Substitutions in a minibinder against a Halorubrum enzyme

Our target was deoxyuridine 5'-triphosphate nucleotidohydrolase from an unclassified Halorubrum.

The target sequence: MFDSGATVAAALEAGDADLDDAQRQPNGVDLTADEIFDQSTPGRIGRDGKRVGERDPVPLDDGAYRLDPGTYVVRYGEPVRIPEGRIGFVLPRSTLLRNSCTLDTAVWDAGYEGVGEGRLDVGHAIEIEPGARIAQLVLAEADHDGAYEGSYQGENL

The starting minibinder: SGDDDEENAHDDRIMELLIGWLRKAAAEDDPSQVGLTAQVAAHLMRQSSSPRMPEYRERVLAILAEYAASQ

Predicted complex (target, then binder):
Amino acid sequence: MFDSGATVAAALEAGDADLDDAQRQPNGVDLTADEIFDQSTPGRIGRDGKRVGERDPVPLDDGAYRLDPGTYVVRYGEPVRIPEGRIGFVLPRSTLLRNSCTLDTAVWDAGYEGVGEGRLDVGHAIEIEPGARIAQLVLAEADHDGAYEGSYQGENL
Amino acid sequence: SGDDDEENAHDDRIMELLIGWLRKAAAEDDPSQVGLTAQVAAHLMRQSSSPRMPEYRERVLAILAEYAASQ
């Protein structure tokens, strides 16, 4: 079952997020865009290791990221700590979808702590200001074997 | 293809959890949980490459149709 927005806000505040009232929603907490990247070199996924390709920050132009159609990585502005017994999903806000964009974010397992990232798919040119609310984090009850110990634990902190 | 199989297996596991939650929310007549669970399931089905997603879609739609008929 999915938690109330107050429960989600507490998880973000436990990760030292400083939330604006506008981010607090009945069923979740809105996440903001902090930084947006192009990827510039190939990544590698092997049986024993992995590498994310190099990436370049998209520069600000008059206080906004001006994005042509394509695929980008967005870093969210909020650190999170996913509680034990919970699983996190990140949904694109309807405004992003209505502008022909979407977000794909990996599921955040119990015990994950970090500043997450998502795949931003831009279907039509858009301007996104840093700090704009683009997504919503929701939490659901889930029974897990152990805490998250993946490669991205503590990322971007 | 081992990495694709692992990612698909993870997505399949999450879809099974979501379907279970959807059934529970529908059985408890909790429309906000039905709506949110359905929204999350639809989002995962859209972003996933798992070949089982058409089966999951049919199962989710069947639950929603039964719930709507009970309203």

None of the structures or effects described here was measured; all were computed predictions.

The first mutant carried Q33V and Q47F, both in the binder's second helix, and predicted binding went far down. In the parent sequence, the best design so far, Gln33 lay against the target's Met1 and Phe2 and hydrogen-bonded to the Phe2 backbone, while Gln47 rested on the target's Asp104. The mutant could not be placed reliably on the target. A valine side chain cannot form that hydrogen bond, and phenylalanine is a poor companion for aspartate, so either substitution may have hurt. Neither was kept.

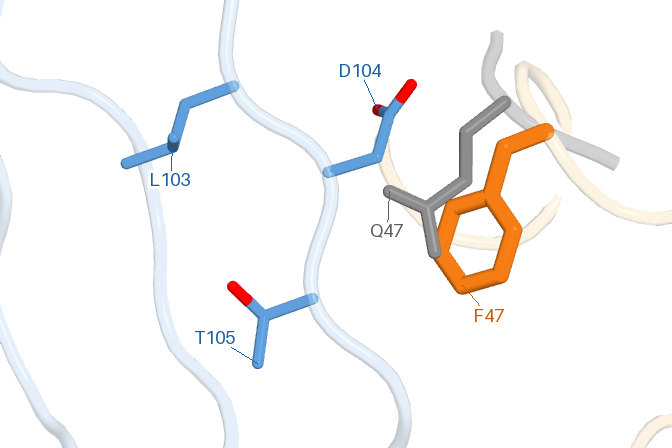
Q47F near target Leu103, Asp104 and Thr105, with the old side chain in gray, the new one in orange and the target's residues in blue. Only one of the repeated predictions is pictured each time, with dashes for its possible hydrogen bonds; the text goes by what most predictions agree on, which may be fewer bonds.

After W21K and Q33Y, modelled binding of the target deteriorated. Trp21, in the binder's first helix, had covered the target's Phe2, Ala140 and Glu141. No dependable complex emerged, so we could only infer that lysine offered too little nonpolar surface, or that tyrosine failed to replace the hydrogen bond of Gln33. The parent sequence stood.

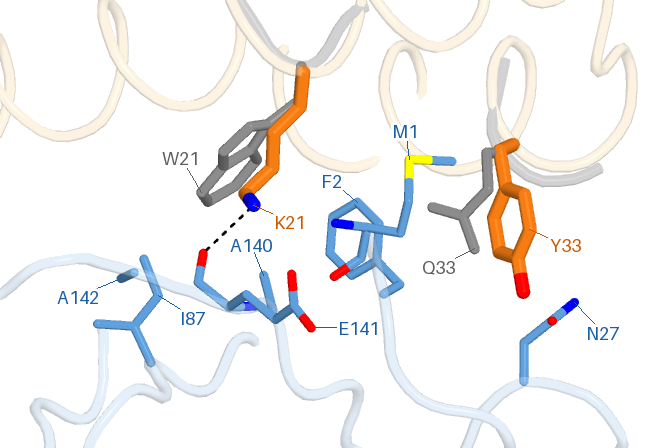
W21K and Q33Y, with target residues including Met1, Phe2, Ala140 and Glu141.

With S50N engineered into a binder loop, the target was predicted to find it a tighter partner. Neither serine nor asparagine made lasting contact with the target. Elsewhere, the binder's Leu18 reached target Phe89, and its Trp21 gave up target Phe2 and Ala140 while gaining a hydrogen bond to the Glu141 backbone. The loop may have influenced how the helices sat, but the contacts gave no direct explanation. S50N entered the parent sequence.

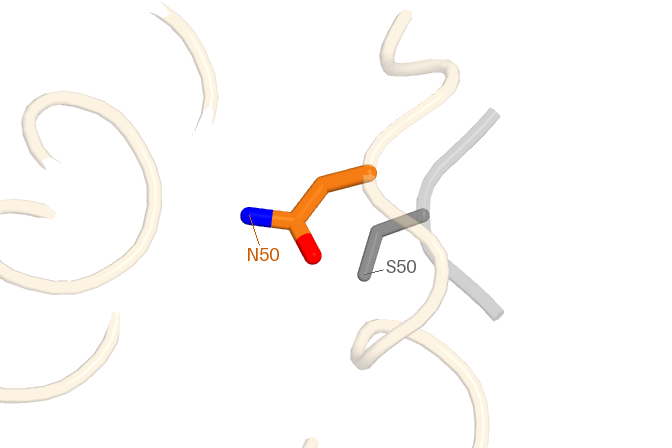
S50N, with no target residue near enough to be drawn.

With H10R and S32N installed, the design proved a roughly equivalent binder in the predictions. In the first helix, His10 had touched target Val107 and hydrogen-bonded to Asp109. Arginine stayed against Val107, bonded to its backbone and formed a salt bridge with Asp109. In the second helix, Asn32 hydrogen-bonded to target Asn27, where serine had held no stable contact. These new polar interactions brought no net gain, perhaps because the groups involved had to shed water first. The pair was not carried forward.

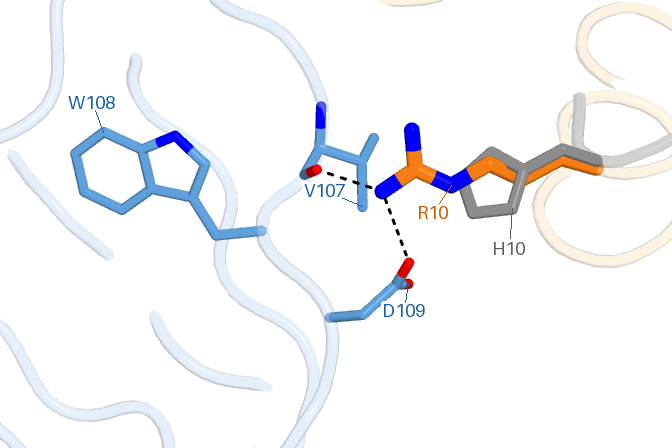
H10R beside target Val107, Trp108 and Asp109.

The computed effect of W21I and E28L, both in the first helix, was that binding got far stronger. Trp21 had been leaning on the target's Met1 and Glu141, with a hydrogen bond to the latter's backbone. Isoleucine left Glu141 and settled against Met1 and Phe2, while binder position 28 only grazed Met1 before and after. A compact, branched side chain plausibly suited those nonpolar residues better, although neither substitution was tried alone. Both joined the parent sequence.

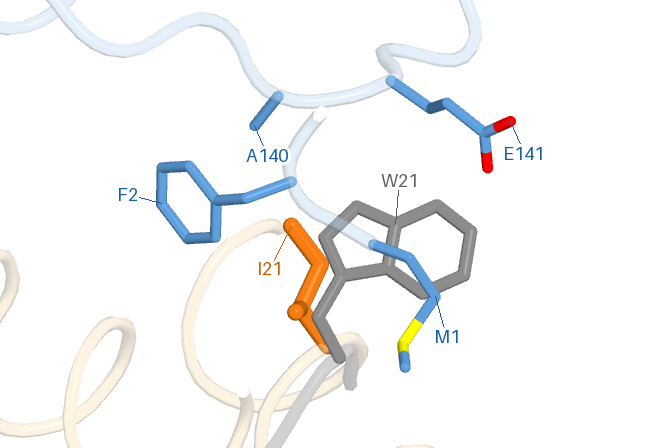
W21I among target Met1, Phe2, Ala140 and Glu141.

In the presence of L36W, predicted binding appeared greatly diminished. Leu36, in the binder's second helix, sat against the target's Phe2 and Asn27. Tryptophan kept both neighbours and reached Val138 as well, so touching more of the target was no guarantee of a better fit. Its large ring was probably too bulky for this spot, and leucine stayed.

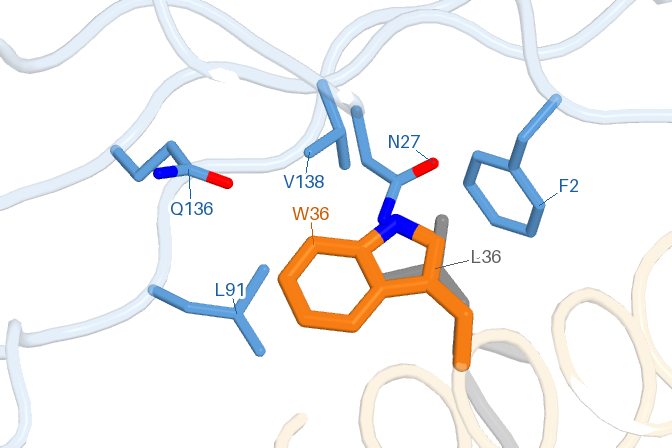
L36W with target Phe2, Asn27, Leu91, Gln136 and Val138.

Next came A25H with L36Q, and expected binding fell steeply. His25, in the first helix, touched target Met1 as alanine had. Gln36 stayed against target Phe2 and Asn27 and added a hydrogen bond to the Asn27 backbone. However, the binder's Ile21 lost hold of Met1 and Phe2, and its Lys24 came away from Met1. A larger residue at 25 or a polar one at 36 may have unsettled the packing around the start of the target chain. The mutant was set aside.

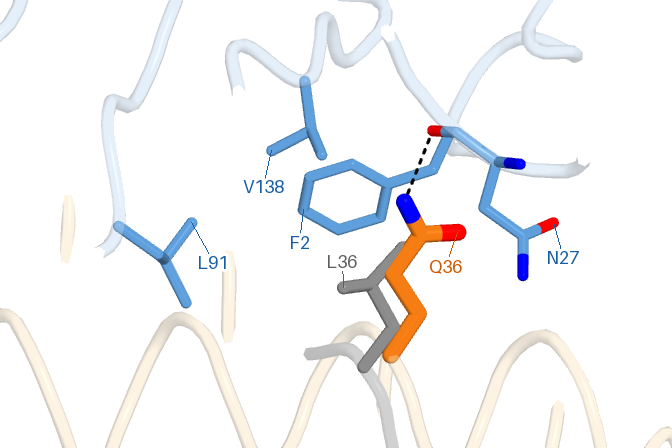
L36Q with target Phe2, Asn27, Leu91 and Val138.

Modelled binding after S32N and L44F improved. Both lay in the binder's second helix, where Ser32 had only brushed target Asn27 and Leu44 had scarcely reached target Val107. Now asparagine hydrogen-bonded to Asn27 and the phenylalanine ring rested on Val107. Since S32N had brought no gain alongside H10R, the added nonpolar packing seemed the likelier cause, but that comparison involved a different parent sequence and isolated neither substitution. Both were carried forward.

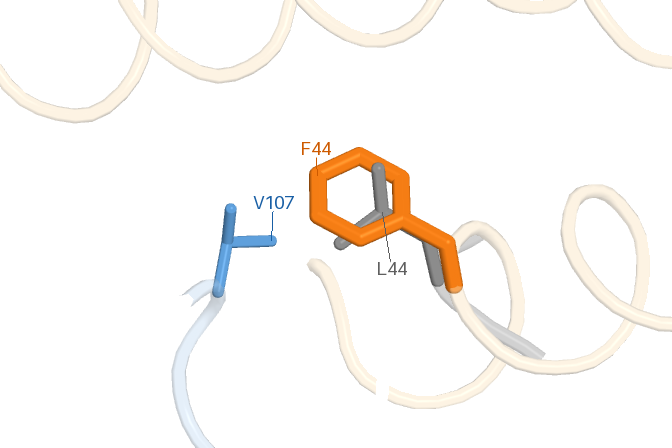
L44F next to target Val107.

When L17Q and K24L were built into the first helix, the binder became a much looser partner in the predictions. Leu17 had lain against target Ala142, and Lys24 against target Met1. The mutant gave no trustworthy arrangement to inspect. Putting a polar amide in place of a nonpolar contact was one possible cost, but the two effects could not be separated, and the parent sequence was retained.

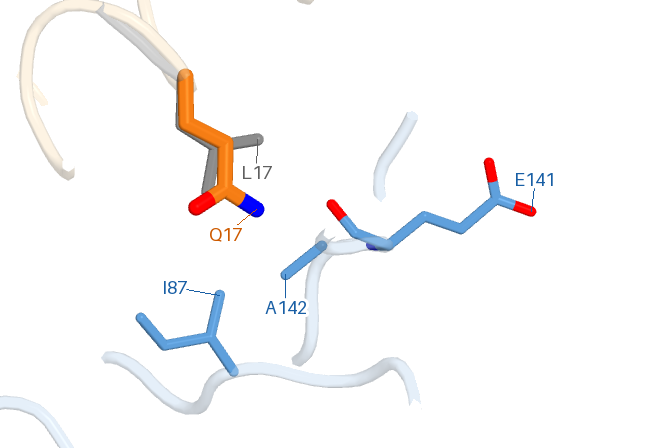
L17Q, with the mutant laid onto the earlier design's pose, near target Ile87, Glu141 and Ala142.

Carrying L18Y and N32K, the design was predicted to be a far inferior binder. Leu18, in the first helix, had bridged the target's Phe2 and Phe89, and Asn32 had supplied the hydrogen bond to target Asn27. Where this mutant would sit remained uncertain. Tyrosine may have forced bulk and a hydroxyl between the aromatic rings, or lysine may have been a poor replacement for the short amide. Neither was adopted.

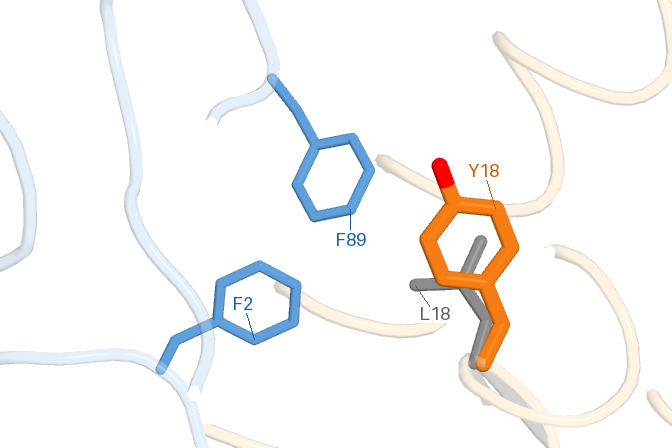
L18Y beside target Phe2 and Phe89.

The expected effect of Q39W and V40L was much weaker binding. In the second helix, Gln39 had touched target Leu91, and tryptophan extended that to Pro92. Leu40 met the same target residues as valine: Phe2, Phe89 and Leu91. Although the binder's Ile14 gained target Val107, its Leu18 lost Phe2, and its Asn32 and Leu36 both parted from Asn27. Extra bulk in the middle of the interface seemed to have shifted the binder, and the pair was dropped.

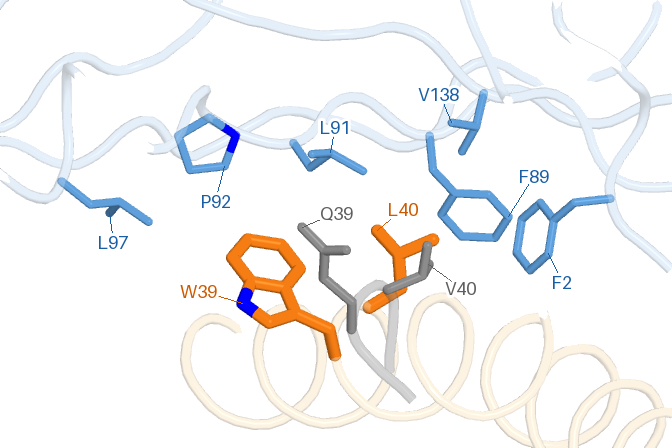
Q39W and V40L, with target residues including Phe2, Phe89, Leu91 and Pro92.

With L36K present, computed binding appeared diminished. Lysine kept leucine's contact with target Phe2 but traded Asn27 for Val138. Its flexible chain could presumably mimic some of leucine's packing, which might explain a smaller loss than with tryptophan, yet it brought a charge into largely nonpolar surroundings. Leu36 remained in the parent sequence.

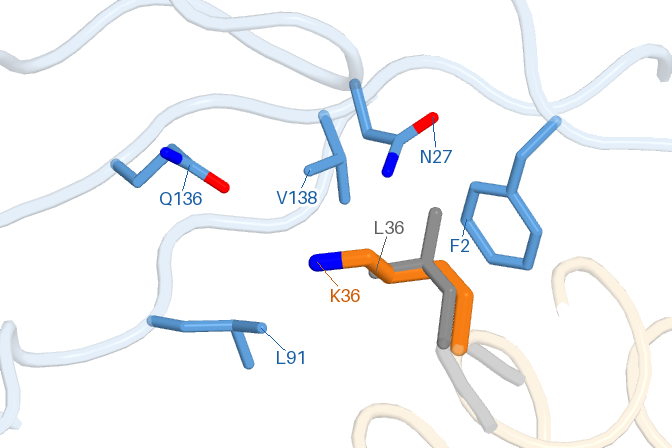
L36K with target Phe2, Asn27, Leu91, Gln136 and Val138.

For N32F with F44M, predicted binding went down sharply. The binder's Phe32 lay against target Asn27 but could not reproduce asparagine's hydrogen bond. Its Met44 kept the contact with target Val107 and added Phe89. The missing bond, the exchange of a rigid ring for a flexible chain, or both could have been responsible. The parent sequence did not change.

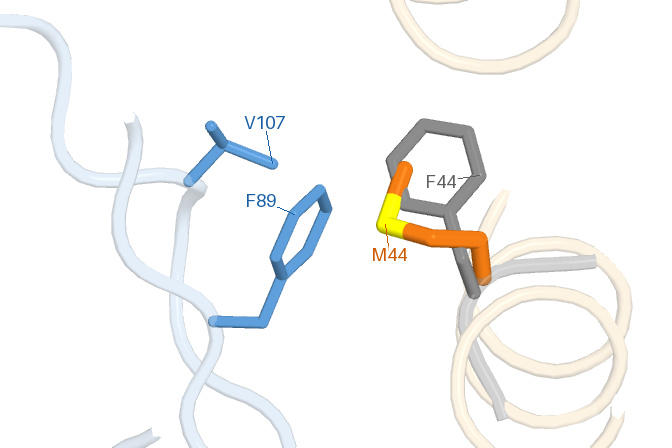
F44M near target Phe89 and Val107.

After I21Y, modelled binding deteriorated. Isoleucine had nestled against the target's Met1 and Phe2. Tyrosine touched Met1, Ala140 and Glu141 and hydrogen-bonded to the backbones of Met1 and Glu141, but it left Phe2, much as tryptophan had after S50N. This single substitution suggested that compact packing on Phe2 was worth more here than those hydrogen bonds, and isoleucine was kept.

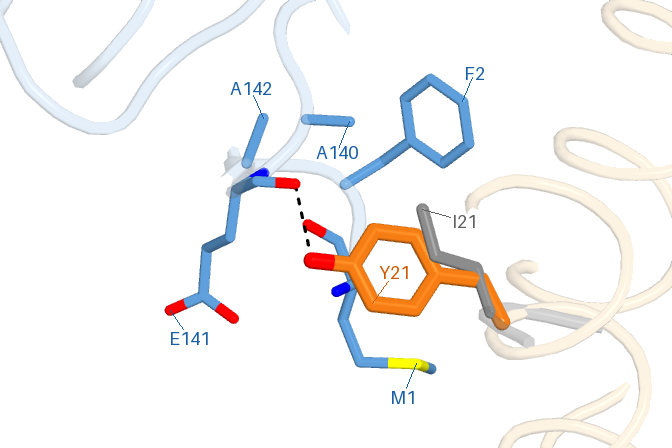
I21Y among target Met1, Phe2, Ala140, Glu141 and Ala142.

With D3A engineered in, the target was expected to find the binder an essentially unchanged partner. Asp3, at the start of the first helix, only skimmed target Gly46, and alanine made no persistent contact. The position was apparently too peripheral to matter much, and the substitution was not taken up.

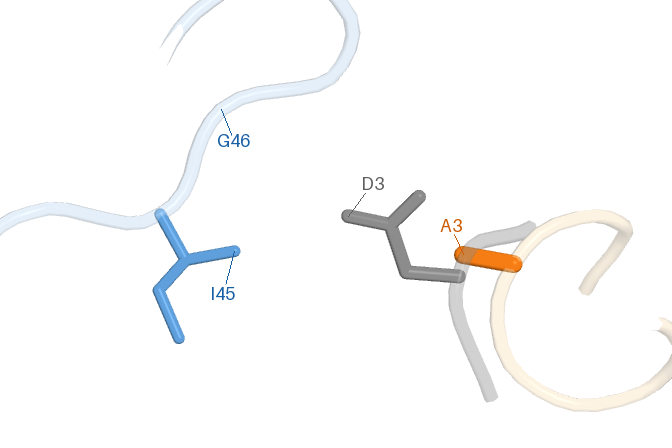
D3A near target Ile45 and Gly46.

With I14F and L36S installed, the prediction was a greatly inferior binder. Ile14, in the first helix, had rested on target Phe89, and Leu36 on target Phe2 and Asn27. No convincing complex was obtained. Phenylalanine might have crowded Phe89, and serine might have left a gap beside Phe2, but neither could be blamed alone. Both were discarded.

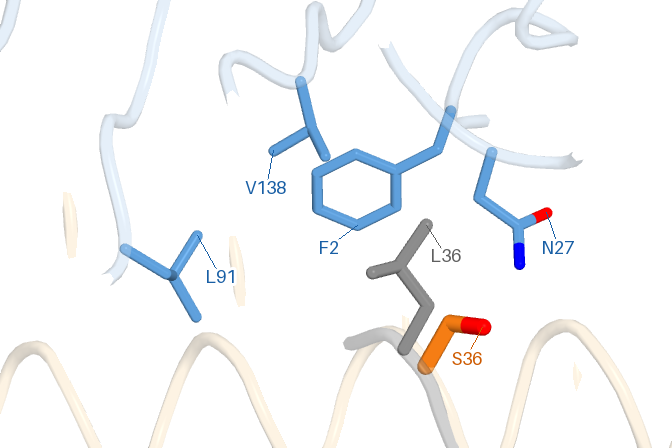
L36S with target Phe2, Asn27, Leu91 and Val138.

The best design overall therefore combined W21I, E28L, S32N, L44F and S50N, and it was predicted to bind far better than the starting minibinder, through a confidently modelled interface.

Its sequence: SGDDDEENAHDDRIMELLIGILRKAAALDDPNQVGLTAQVAAHFMRQSSNPRMPEYRERVLAILAEYAASQ

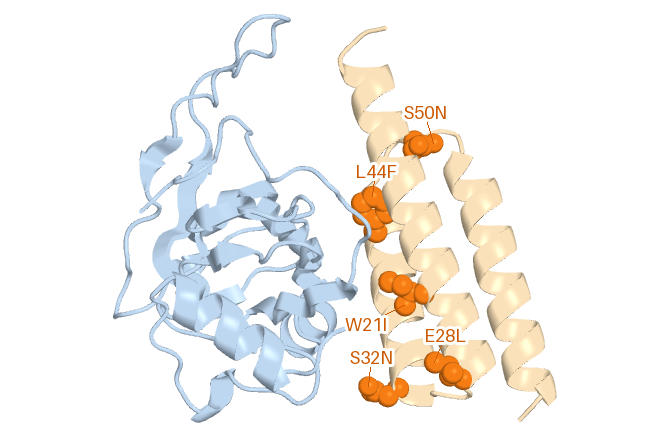
The whole final complex, with the target in pale blue, the binder in pale orange and the side chains that differ from the start as orange spheres.

So what did this target want from a binder? The predictions favored modestly sized aliphatic side chains over its Met1, Phe2, Phe89 and Leu91, supplied by the binder's Ile14, Leu18, Ile21, Leu36 and Val40, with Leu17 nearby on target Ala142. Single substitutions gave the clearest support to leucine at 36 and isoleucine at 21. Around that core, the favored design used Gln33, His43 and Gln47 to hydrogen-bond to the target backbone at Phe2, Leu103 and Thr105, respectively, although His43 was never varied. The predictions also favored, as a pair, a short amide at binder position 32 facing Asn27 and an aromatic ring at 44 over Val107, along with asparagine at loop position 50 for less evident reasons.

They disfavored a large ring or a positive charge at binder position 36, tyrosine at 21, and added bulk at 39 and 40 together. Paired substitutions that disturbed binder positions 14, 17, 18 or 33 also fared poorly. Above all, the predictions favored preserving the close fit around the target's Phe2 over adding hydrogen bonds or contacts at its expense.